Designing a small binder for an archaeal PaREP1/PaREP8 family protein

The starting design is a helical minibinder of 76 residues, modelled against an archaeal PaREP1/PaREP8 family protein from unclassified Candidatus Bathyarchaeota. All structures and outcomes here come from computation, and none from experiment.

Target sequence, possibly one domain of the protein: MKRENILENITSAINYLEESMKALVEKNQKEVIRSVWRASADLEHALFLFSLMHQDENPSASWKLSPSAKQFEVGPTLVEAQDLLKEAKDSFEAQNFHEAHKKAWMARGYLLRVHDFFEKMWRKEGKTSS

Starting binder: DLEEFLEEFLEELFGKEDFDPDDVVDALMSIFGPSFNPFEVLYKARRKVKNKELLKELFEKVKDKFYDLGDEYYDQ

Backbone model:
Amino acid sequence: MKRENILENITSAINYLEESMKALVEKNQKEVIRSVWRASADLEHALFLFSLMHQDENPSASWKLSPSAKQFEVGPTLVEAQDLLKEAKDSFEAQNFHEAHKKAWMARGYLLRVHDFFEKMWRKEGKTSS
Amino acid sequence: DLEEFLEEFLEELFGKEDFDPDDVVDALMSIFGPSFNPFEVLYKARRKVKNKELLKELFEKVKDKFYDLGDEYYDQ
């Protein structure tokens, strides 16, 4: 019954990202992946609810992350996503809903990069059957 | 592109009142893996959905599958 509350979904995503970072330090890859997937699902739910709140507002092209020239790293990427969600939560509580939506959407971009990383790792491990 | 084709197909389906949400969820999950975001397909189709409550049901079902997907790929 908490599926319609933007703040609850953002907060839950922040908490799962915290668990993912703890799991990363502990080198527990299963828990990193589980926590990241759950954070992603909560974030997508929040973004869906944002879209219902705004009706006709689509994410701006300026909200998308450019391809990074820097080397991708899971830990820093998770930190960036969590920081953006904390800012989105603060913005939402201040009733700055446009900014909250923008920051949540940008966090989504970082989490998509993490998903891509784990998918490539999974393919690589599947190919090392020898 | 397969993703764009599926989005168009789903948008047409969402305009109808008589479709089975479980079939849509199964199709999304059978084609898309952990590296692909099924929520984006639902998000893009939201403007054409006639039944908002059915869209919410679909989103909740996909969310539940996405939770399970993380467990399945790395717990087995």
């Amino acid at each position: 019954m908490k599926r319609e509350n933007i703040l609850e979904n953002i907060t839950s995503a922040i908490n799962y990202l915290e668990e993912s970072m703890k799991a990363l330090v502990e080198k527990n890859q299963k828990e990193v992946i589980r926590s990241v997937w759950r954070a992603s699902a909560d974030l997508e739910h929040a973004l869906f609810l944002f879209s219902l709140m705004h009706q006709d507002e689509n994410p701006s092209a300026s909200w998308k992350l450019s391809p990074s020239a820097k080397q991708f790293e899971v830990g820093p990427t998770l930190v960036e996503a969590q920081d953006l969600l904390k800012e989105a939560k603060d913005s939402f509580e201040a009733q700055n809903f446009h900014e909250a939506h923008k920051k949540a959407w940008m966090a989504r971009g970082y989490l998509l990069r993490v998903h891509d990383f784990f998918e490539k790792m999974w393919r690589k491990e599947g190919k090392t059957s020898s | 592109d397969l993703e764009e084709f599926l989005e168009e197909f789903l948008e047409e389906l969402f305009g109808k009142e008589d479709f089975d949400p479980d079939d849509v969820v199964d199709a999304l999950m059978s084609i898309f893996g952990p590296s692909f975001n099924p929520f984006e397909v639902l998000y893009k189709a939201r403007r054409k959905v006639k039944n908002k409550e059915l869209l919410k049901e679909l989103f909740e079902k996909v969310k539940d599958k996405f939770y399970d997907l993380g467990d399945e790929y790395y717990d087995q």

The binder lies against a helical face of the target, using its own third and fourth helices. The third brings F39, E40, Y43 and R46 to target residues including E44, S51 and R108. The fourth, from L55 to Y74, runs along the target from F48 past H45, D42 and W37 to K30. Every replacement is made in the binder, and each variant is built on and compared with the current lead, initially this design.

1. Problem: Binder L55 rests against target F48. Does L to V at position 55 cost us anything in predicted binding? Solution: No cost; modelled binding holds, and the lead is unchanged. V55 still reaches F48, so a smaller hydrophobic side chain seems sufficient. Elsewhere, binder F66 gains a backbone hydrogen bond to target W37, while binder D71 loses its salt bridge to target R34.

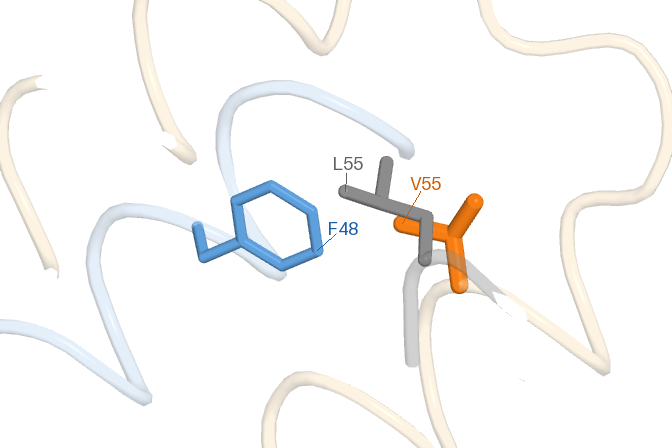
L to V at position 55 beside target F48, with the old side chain gray, the new one orange and target residues blue. Each close-up shows one of several predicted models, with close polar atoms joined by dashes; the text goes by what most predictions agree on, which may be fewer bonds.

2. Problem: Binder E40 forms a salt bridge with target R108. Would E to Q at position 40 hurt how this binder sticks in the model? Solution: No, likely no real effect, so the lead stays. The neutral Q40 only grazes R108, which suggests that this charge pair contributes little.

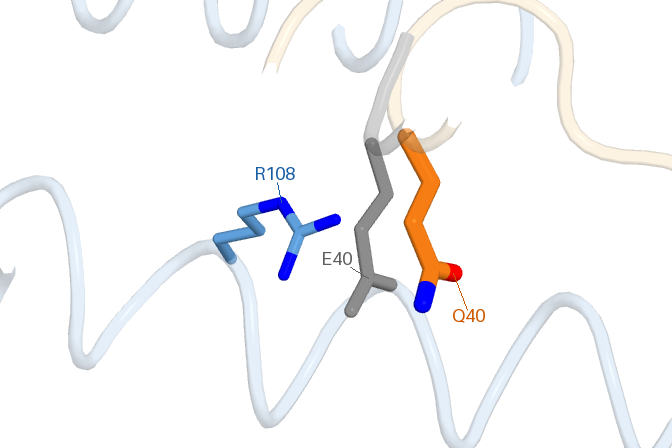
E to Q at position 40, with target R108.

3. Problem: Take N to H at position 37, Y to L at 43 and K to Y at 63. Binder N37 brushes the target and Y43 meets target S51, while K63 lies against target A41, hydrogen bonds to N9 and H45, and pairs with D42. Is predicted binding stronger or weaker? Solution: Neither; about equal, and the lead stays. H37 makes no lasting contact, L43 meets target W105, and Y63 keeps A41 and hydrogen bonds to D42. Binder F36 gains target S40, L112 and H115, so gains may be offsetting losses.

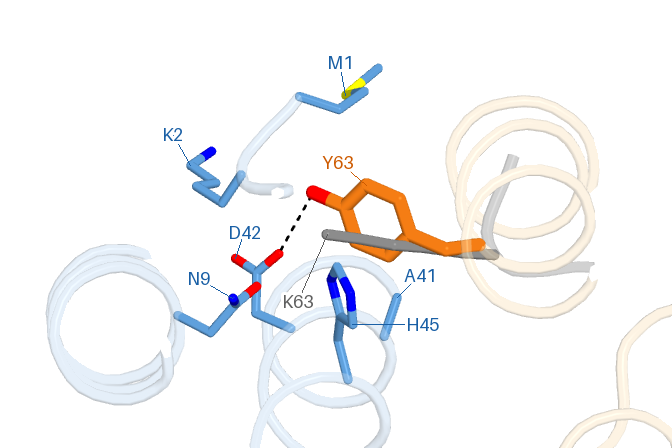
K to Y at position 63, with target residues including N9, A41, D42 and H45.

4. Problem: Binder E60 touches target R3, and L69 skims target W37. Is the variant with E to A at position 60 and L to H at 69 predicted to bind worse than the current lead? Solution: No, they're comparable, and neither replacement is kept. Neither new residue holds a contact, so the old ones were probably peripheral.

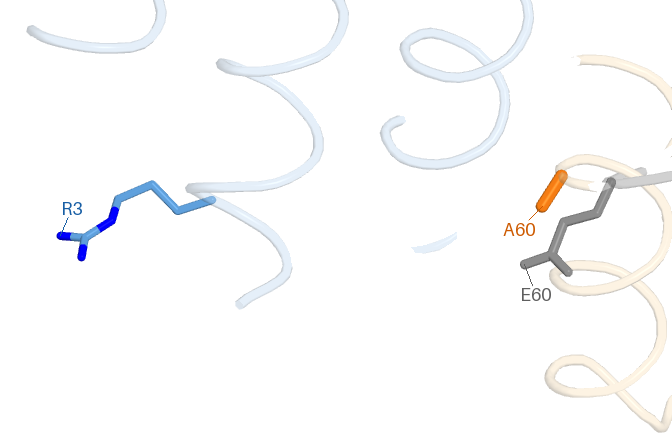
E to A at position 60, with target R3.

5. Problem: Binder L55 and F59 share target F48, F59 also meets E44 and H45, and E60 touches R3. Do L to W at position 55, F to Y at 59 and E to A at 60 cost us predicted binding? Solution: Yes, binding is lost in the model, and the lead stays. No reliable pose emerges. Since A60 was tolerated in variant 4, crowding around F48 by either larger side chain is a plausible cause.

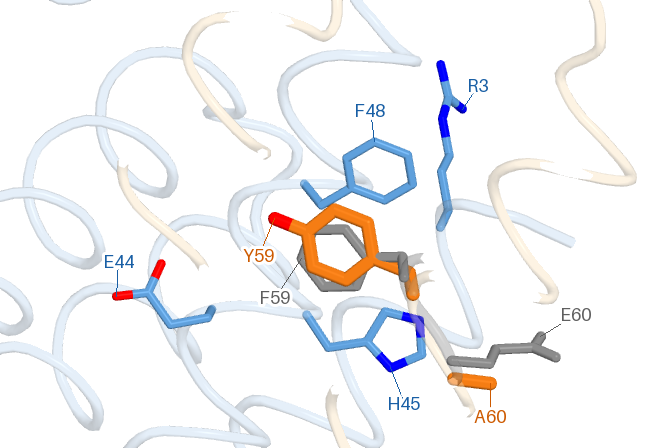
F to Y at position 59 and E to A at 60, with target R3, E44, H45 and F48.

6. Problem: Binder Y67 lies against target R38 and A41 and hydrogen bonds to D42. Would Y to I at position 67 hurt how the binder is expected to stick? Solution: No, it should help, actually, and this variant becomes the current lead. I67 retains R38 and A41 without the hydrogen bond. A compact hydrophobic side chain may fit better against the alanine and the arginine's carbon stem.

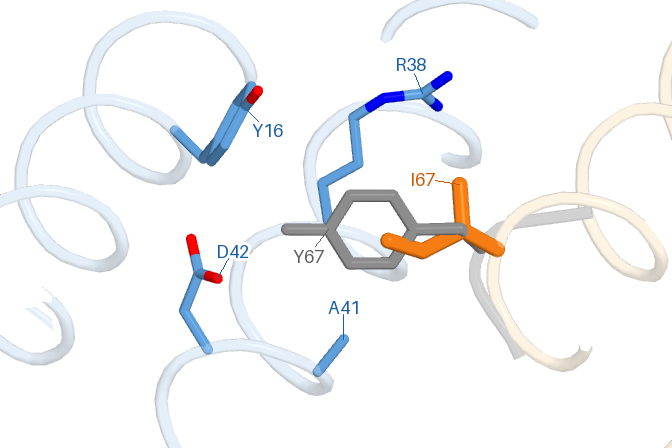
Y to I at position 67, with target Y16, R38, A41 and D42.

7. Problem: Binder K63 bonds with target N9, D42 and H45, I67 covers target R38 and A41, and Y74 meets target I33 and W122. With K to Q at position 63, I to M at 67 and Y to D at 74, is predicted binding stronger or weaker? Solution: Much weaker, so the lead stays. The model cannot place the binder with confidence. Removing the lysine's charge or putting an acid beside hydrophobic residues could be responsible, but the replacements cannot be separated.

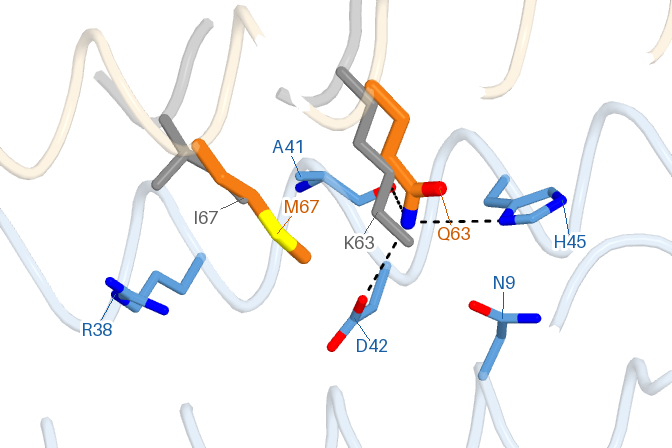
K to Q at position 63 and I to M at 67, with target N9, R38, A41, D42 and H45.

8. Problem: Binder K56 leans on target F48 and L52, and K63 pairs with target D42. Is the variant with K to T at position 56 and K to P at 63 predicted to bind worse than the current lead? Solution: Yes, far worse, and it is dropped. There is no dependable pose to inspect. Proline lacks the backbone hydrogen that a helix needs and may disrupt the fourth helix, though T56 could contribute too.

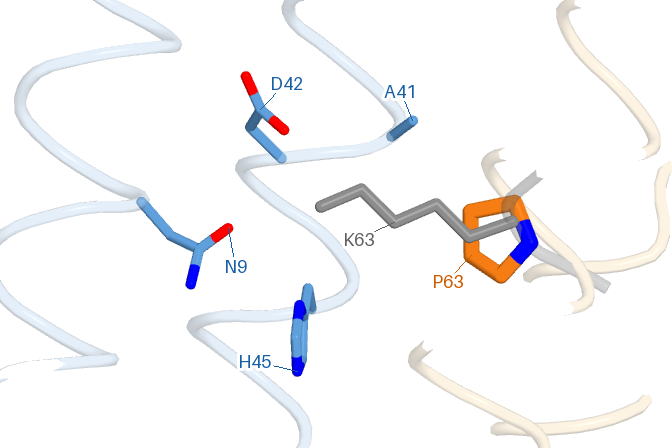
K to P at position 63, with target N9, A41, D42 and H45.

9. Problem: Binder F59, K63 and I67 together cover the target from R38 to F48. Do F to M at position 59, K to S at 63 and I to D at 67 cost us predicted binding? Solution: Yes, a great deal, and the lead stays. The binder's placement becomes uncertain. Plausibly, the smaller side chains cover less surface, and D67 brings a negative charge near target D42 just as the lysine's positive charge disappears.

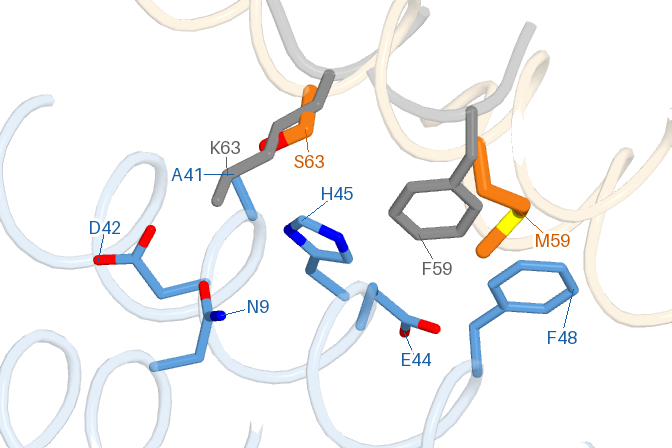
F to M at position 59 and K to S at 63, with target N9, A41, D42, E44, H45 and F48.

10. Problem: Binder F39 meets target A41 and E44, R47 hydrogen bonds to target N58, and D71 pairs with target R34 and R38. Would F to R at position 39, R to E at 47 and D to S at 71 hurt modelled binding? Solution: Yes, they are predicted to hurt, and none is kept. The binder shifts, E47 loses contact and S71 hardly reaches R38. R39 meets target E44 and W105 but sits near R108, so repulsion may add to the loss of the salt bridges.

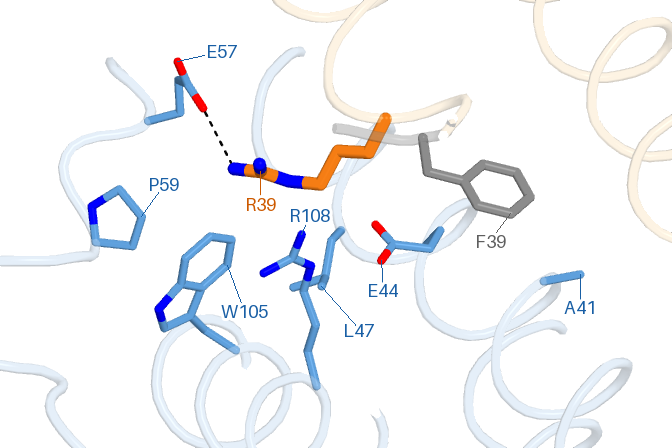
F to R at position 39, with target residues including A41, E44, W105 and R108.

11. Problem: Again binder R47 bonds to target N58, and D71 to target R34 and R38. With R to F at position 47 and D to Y at 71, is predicted binding stronger or weaker? Solution: Neither; about equal, leaving the lead unchanged. F47 only brushes target Q55 and N58, while Y71 hydrogen bonds to both arginines and lies against R34. A neutral polar partner can apparently stand in for the acid.

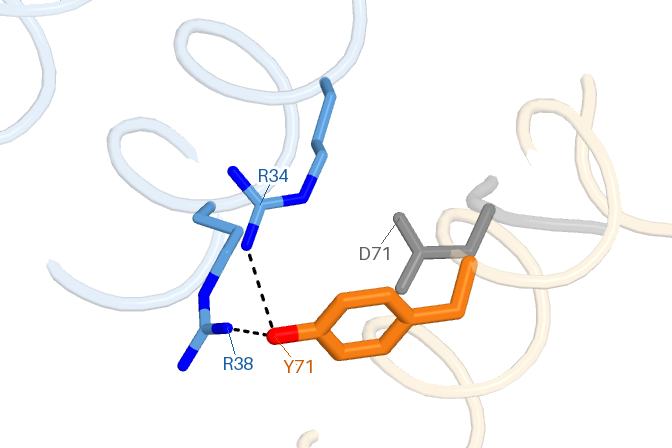
D to Y at position 71, with target R34 and R38.

12. Problem: Binder R46 meets target S51 and hydrogen bonds to N58, F66 lies on target W37 and A41, and Q76 has no regular partner. Is the variant with R to E at position 46, F to L at 66 and Q to S at 76 predicted to bind worse than the current lead? Solution: Yes, far worse, so the lead stays. No trustworthy pose results. Reversing the charge near target E57 and removing the ring beside W37 are both reasonable suspects.

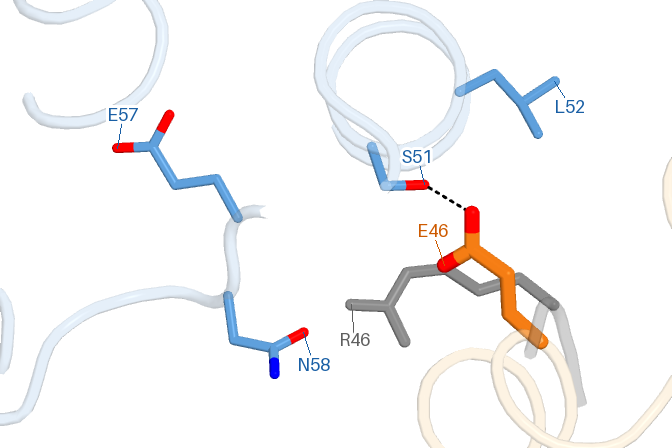
R to E at position 46, with target S51, L52, E57 and N58.

13. Problem: Binder D1 has no stable contact, and N37 skims target E44, R108 and L112. Do D to S at position 1 and N to R at 37 cost us predicted binding? Solution: No, the model gains binding, and both enter the new lead. Neither new residue steadily touches the target. Binder P34 gains target W37 and F36 gains S40 and L112, while F39 loses target A41 and K56 loses F48. The benefit may be indirect, and neither replacement can claim it alone.

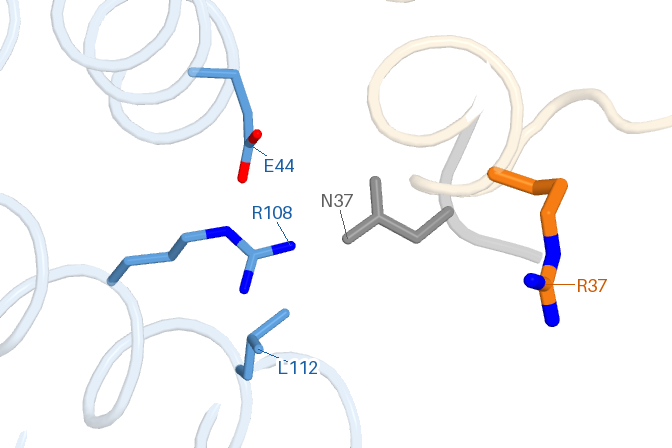
N to R at position 37, with target E44, R108 and L112.

14. Problem: Binder E7 makes no lasting target contact, and R47 hydrogen bonds to target N58. Would E to I at position 7 and R to L at 47 hurt how the binder is predicted to stick? Solution: No, likely no real effect, and the lead stays. Neither new residue engages the target, though binder R46 gains a hydrogen bond to target S51. The bond to N58 looks dispensable.

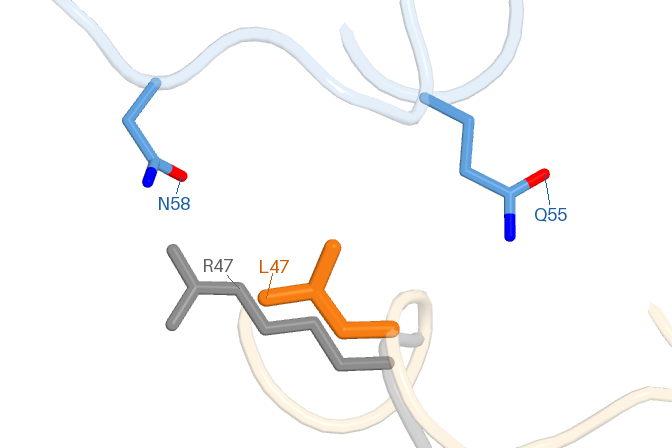
R to L at position 47, with target Q55 and N58.

15. Problem: Binder Y43 meets target S51 and P59, F66 lies on target W37 and A41, and D75 pairs with target R34. With Y to K at position 43, F to W at 66 and D to S at 75, is predicted binding stronger or weaker? Solution: Stronger, and all three join the current lead. K43 keeps S51, S75 lets go, and W66 adds target S40 while retaining its other contacts, including a backbone hydrogen bond to W37. Binder R46 also gains target L52, and K56 regains F48. The larger ring may fill its site better, but it is not tested alone.

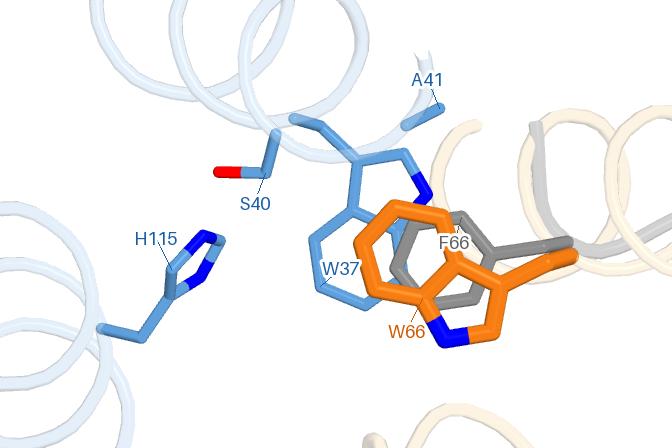
F to W at position 66, with target W37, S40, A41 and H115.

16. Problem: Binder F59 covers target E44, H45 and F48, and K63 bonds with target N9, D42 and H45. Is the variant with F to M at position 59 and K to R at 63 predicted to bind worse than the current lead? Solution: Yes, far worse, and it is discarded. M59 keeps the same neighbors, and R63 still bonds to N9 and H45 but loses D42. That loss may matter, since the tolerated Y63 kept a bond to D42, but so may the missing ring at 59.

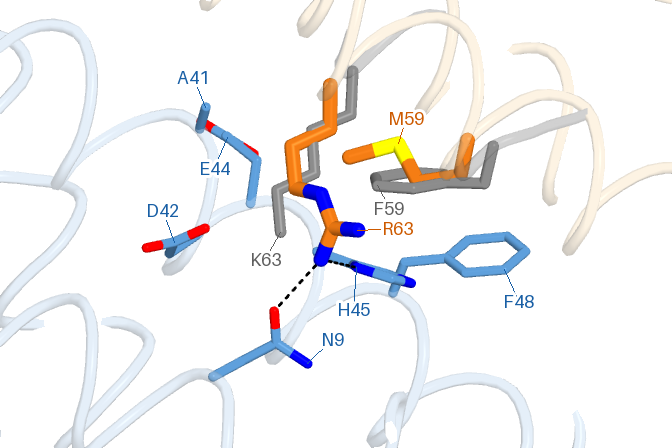
F to M at position 59 and K to R at 63, with target N9, A41, D42, E44, H45 and F48.

17. Problem: Binder S35 sits in a loop with no regular target partner. Does S to P at position 35 cost us predicted binding? Solution: Yes, modelled binding falls sharply, and the lead stays. P35 now touches target W37, binder K43 gains target F48 and W66 gains H115, so the contacts do not explain the drop. Proline may constrain the loop unfavorably.

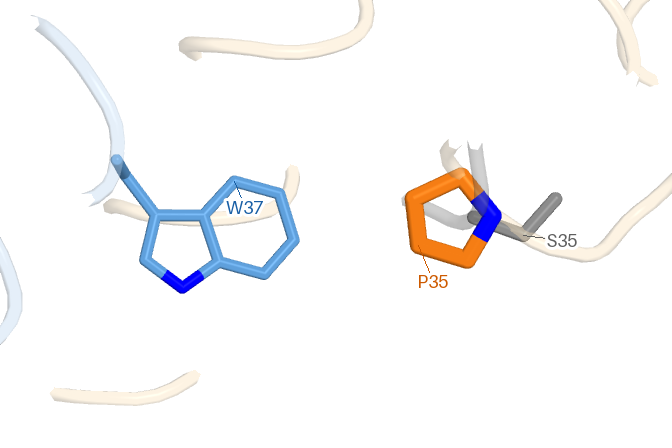
S to P at position 35, with target W37.

18. Problem: Binder D26 and S35 hold no target contacts, and R47 grazes target Q55, E57 and N58. Would D to S at position 26, S to P at 35 and R to L at 47 hurt modelled binding? Solution: Yes, they are predicted to hurt badly, and the lead stays. S26 and L47 have no steady partners, and P35 only brushes target W37. The proline is the likeliest cause, since it is damaging alone, whereas L47 was tolerated in variant 14.

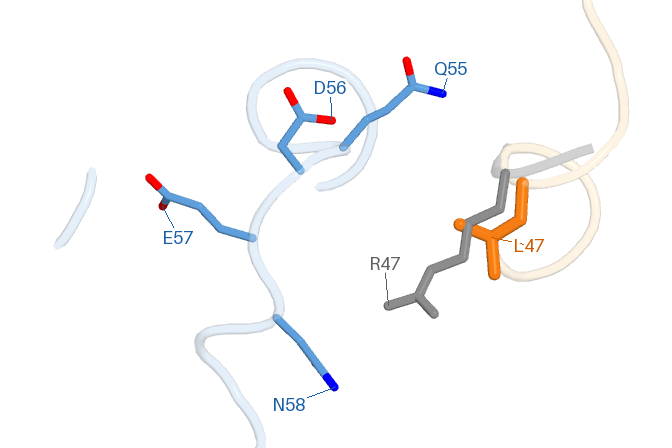
R to L at position 47, with target Q55, D56, E57 and N58.

The best design overall is variant 15, which has a confidently modelled interface and is predicted to bind far better than the start. It carries D to S at position 1, N to R at 37, Y to K at 43, F to W at 66, Y to I at 67 and D to S at 75.

Final binder: SLEEFLEEFLEELFGKEDFDPDDVVDALMSIFGPSFRPFEVLKKARRKVKNKELLKELFEKVKDKWIDLGDEYYSQ

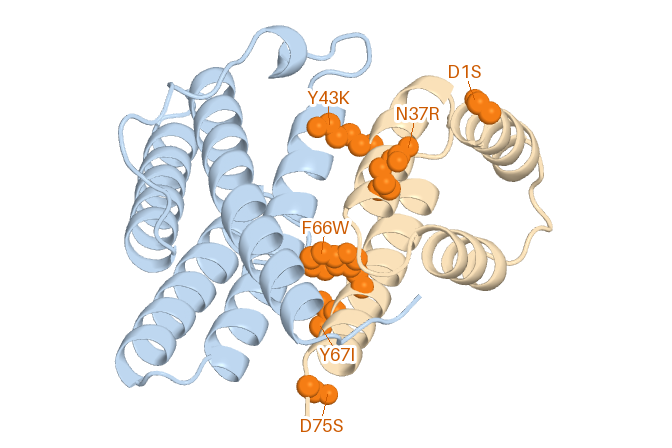
The whole final complex, with the target pale blue, the binder pale orange and side chains that differ from the start as orange spheres.

The predictions favor a binder whose fourth helix covers the target from W37 to F48. Isoleucine at binder position 67, against target R38 and A41, is the only gain traced to one replacement. The best design also has tryptophan at 66 beside target W37, phenylalanine at 59 against H45 and F48, and lysine at 63 reaching N9, D42 and H45. Tyrosine at 63, which still bonds to D42, is tolerated in one combination.

Around this core, the models accept leucine or valine at 55 and aspartate or tyrosine at 71, facing target R38. They retain phenylalanines at 36 and 39, arginine at 46 and tyrosine at 74, while positions 40, 47, 60 and 69 appear more forgiving.

The clearest thing to avoid is proline at 35. On the evidence of combined replacements only, the predictions also disfavor proline at 63, losing that position's bond to target D42, replacing F59, extra bulk at 55, arginine at 39, and acids at 46, 67 or 74.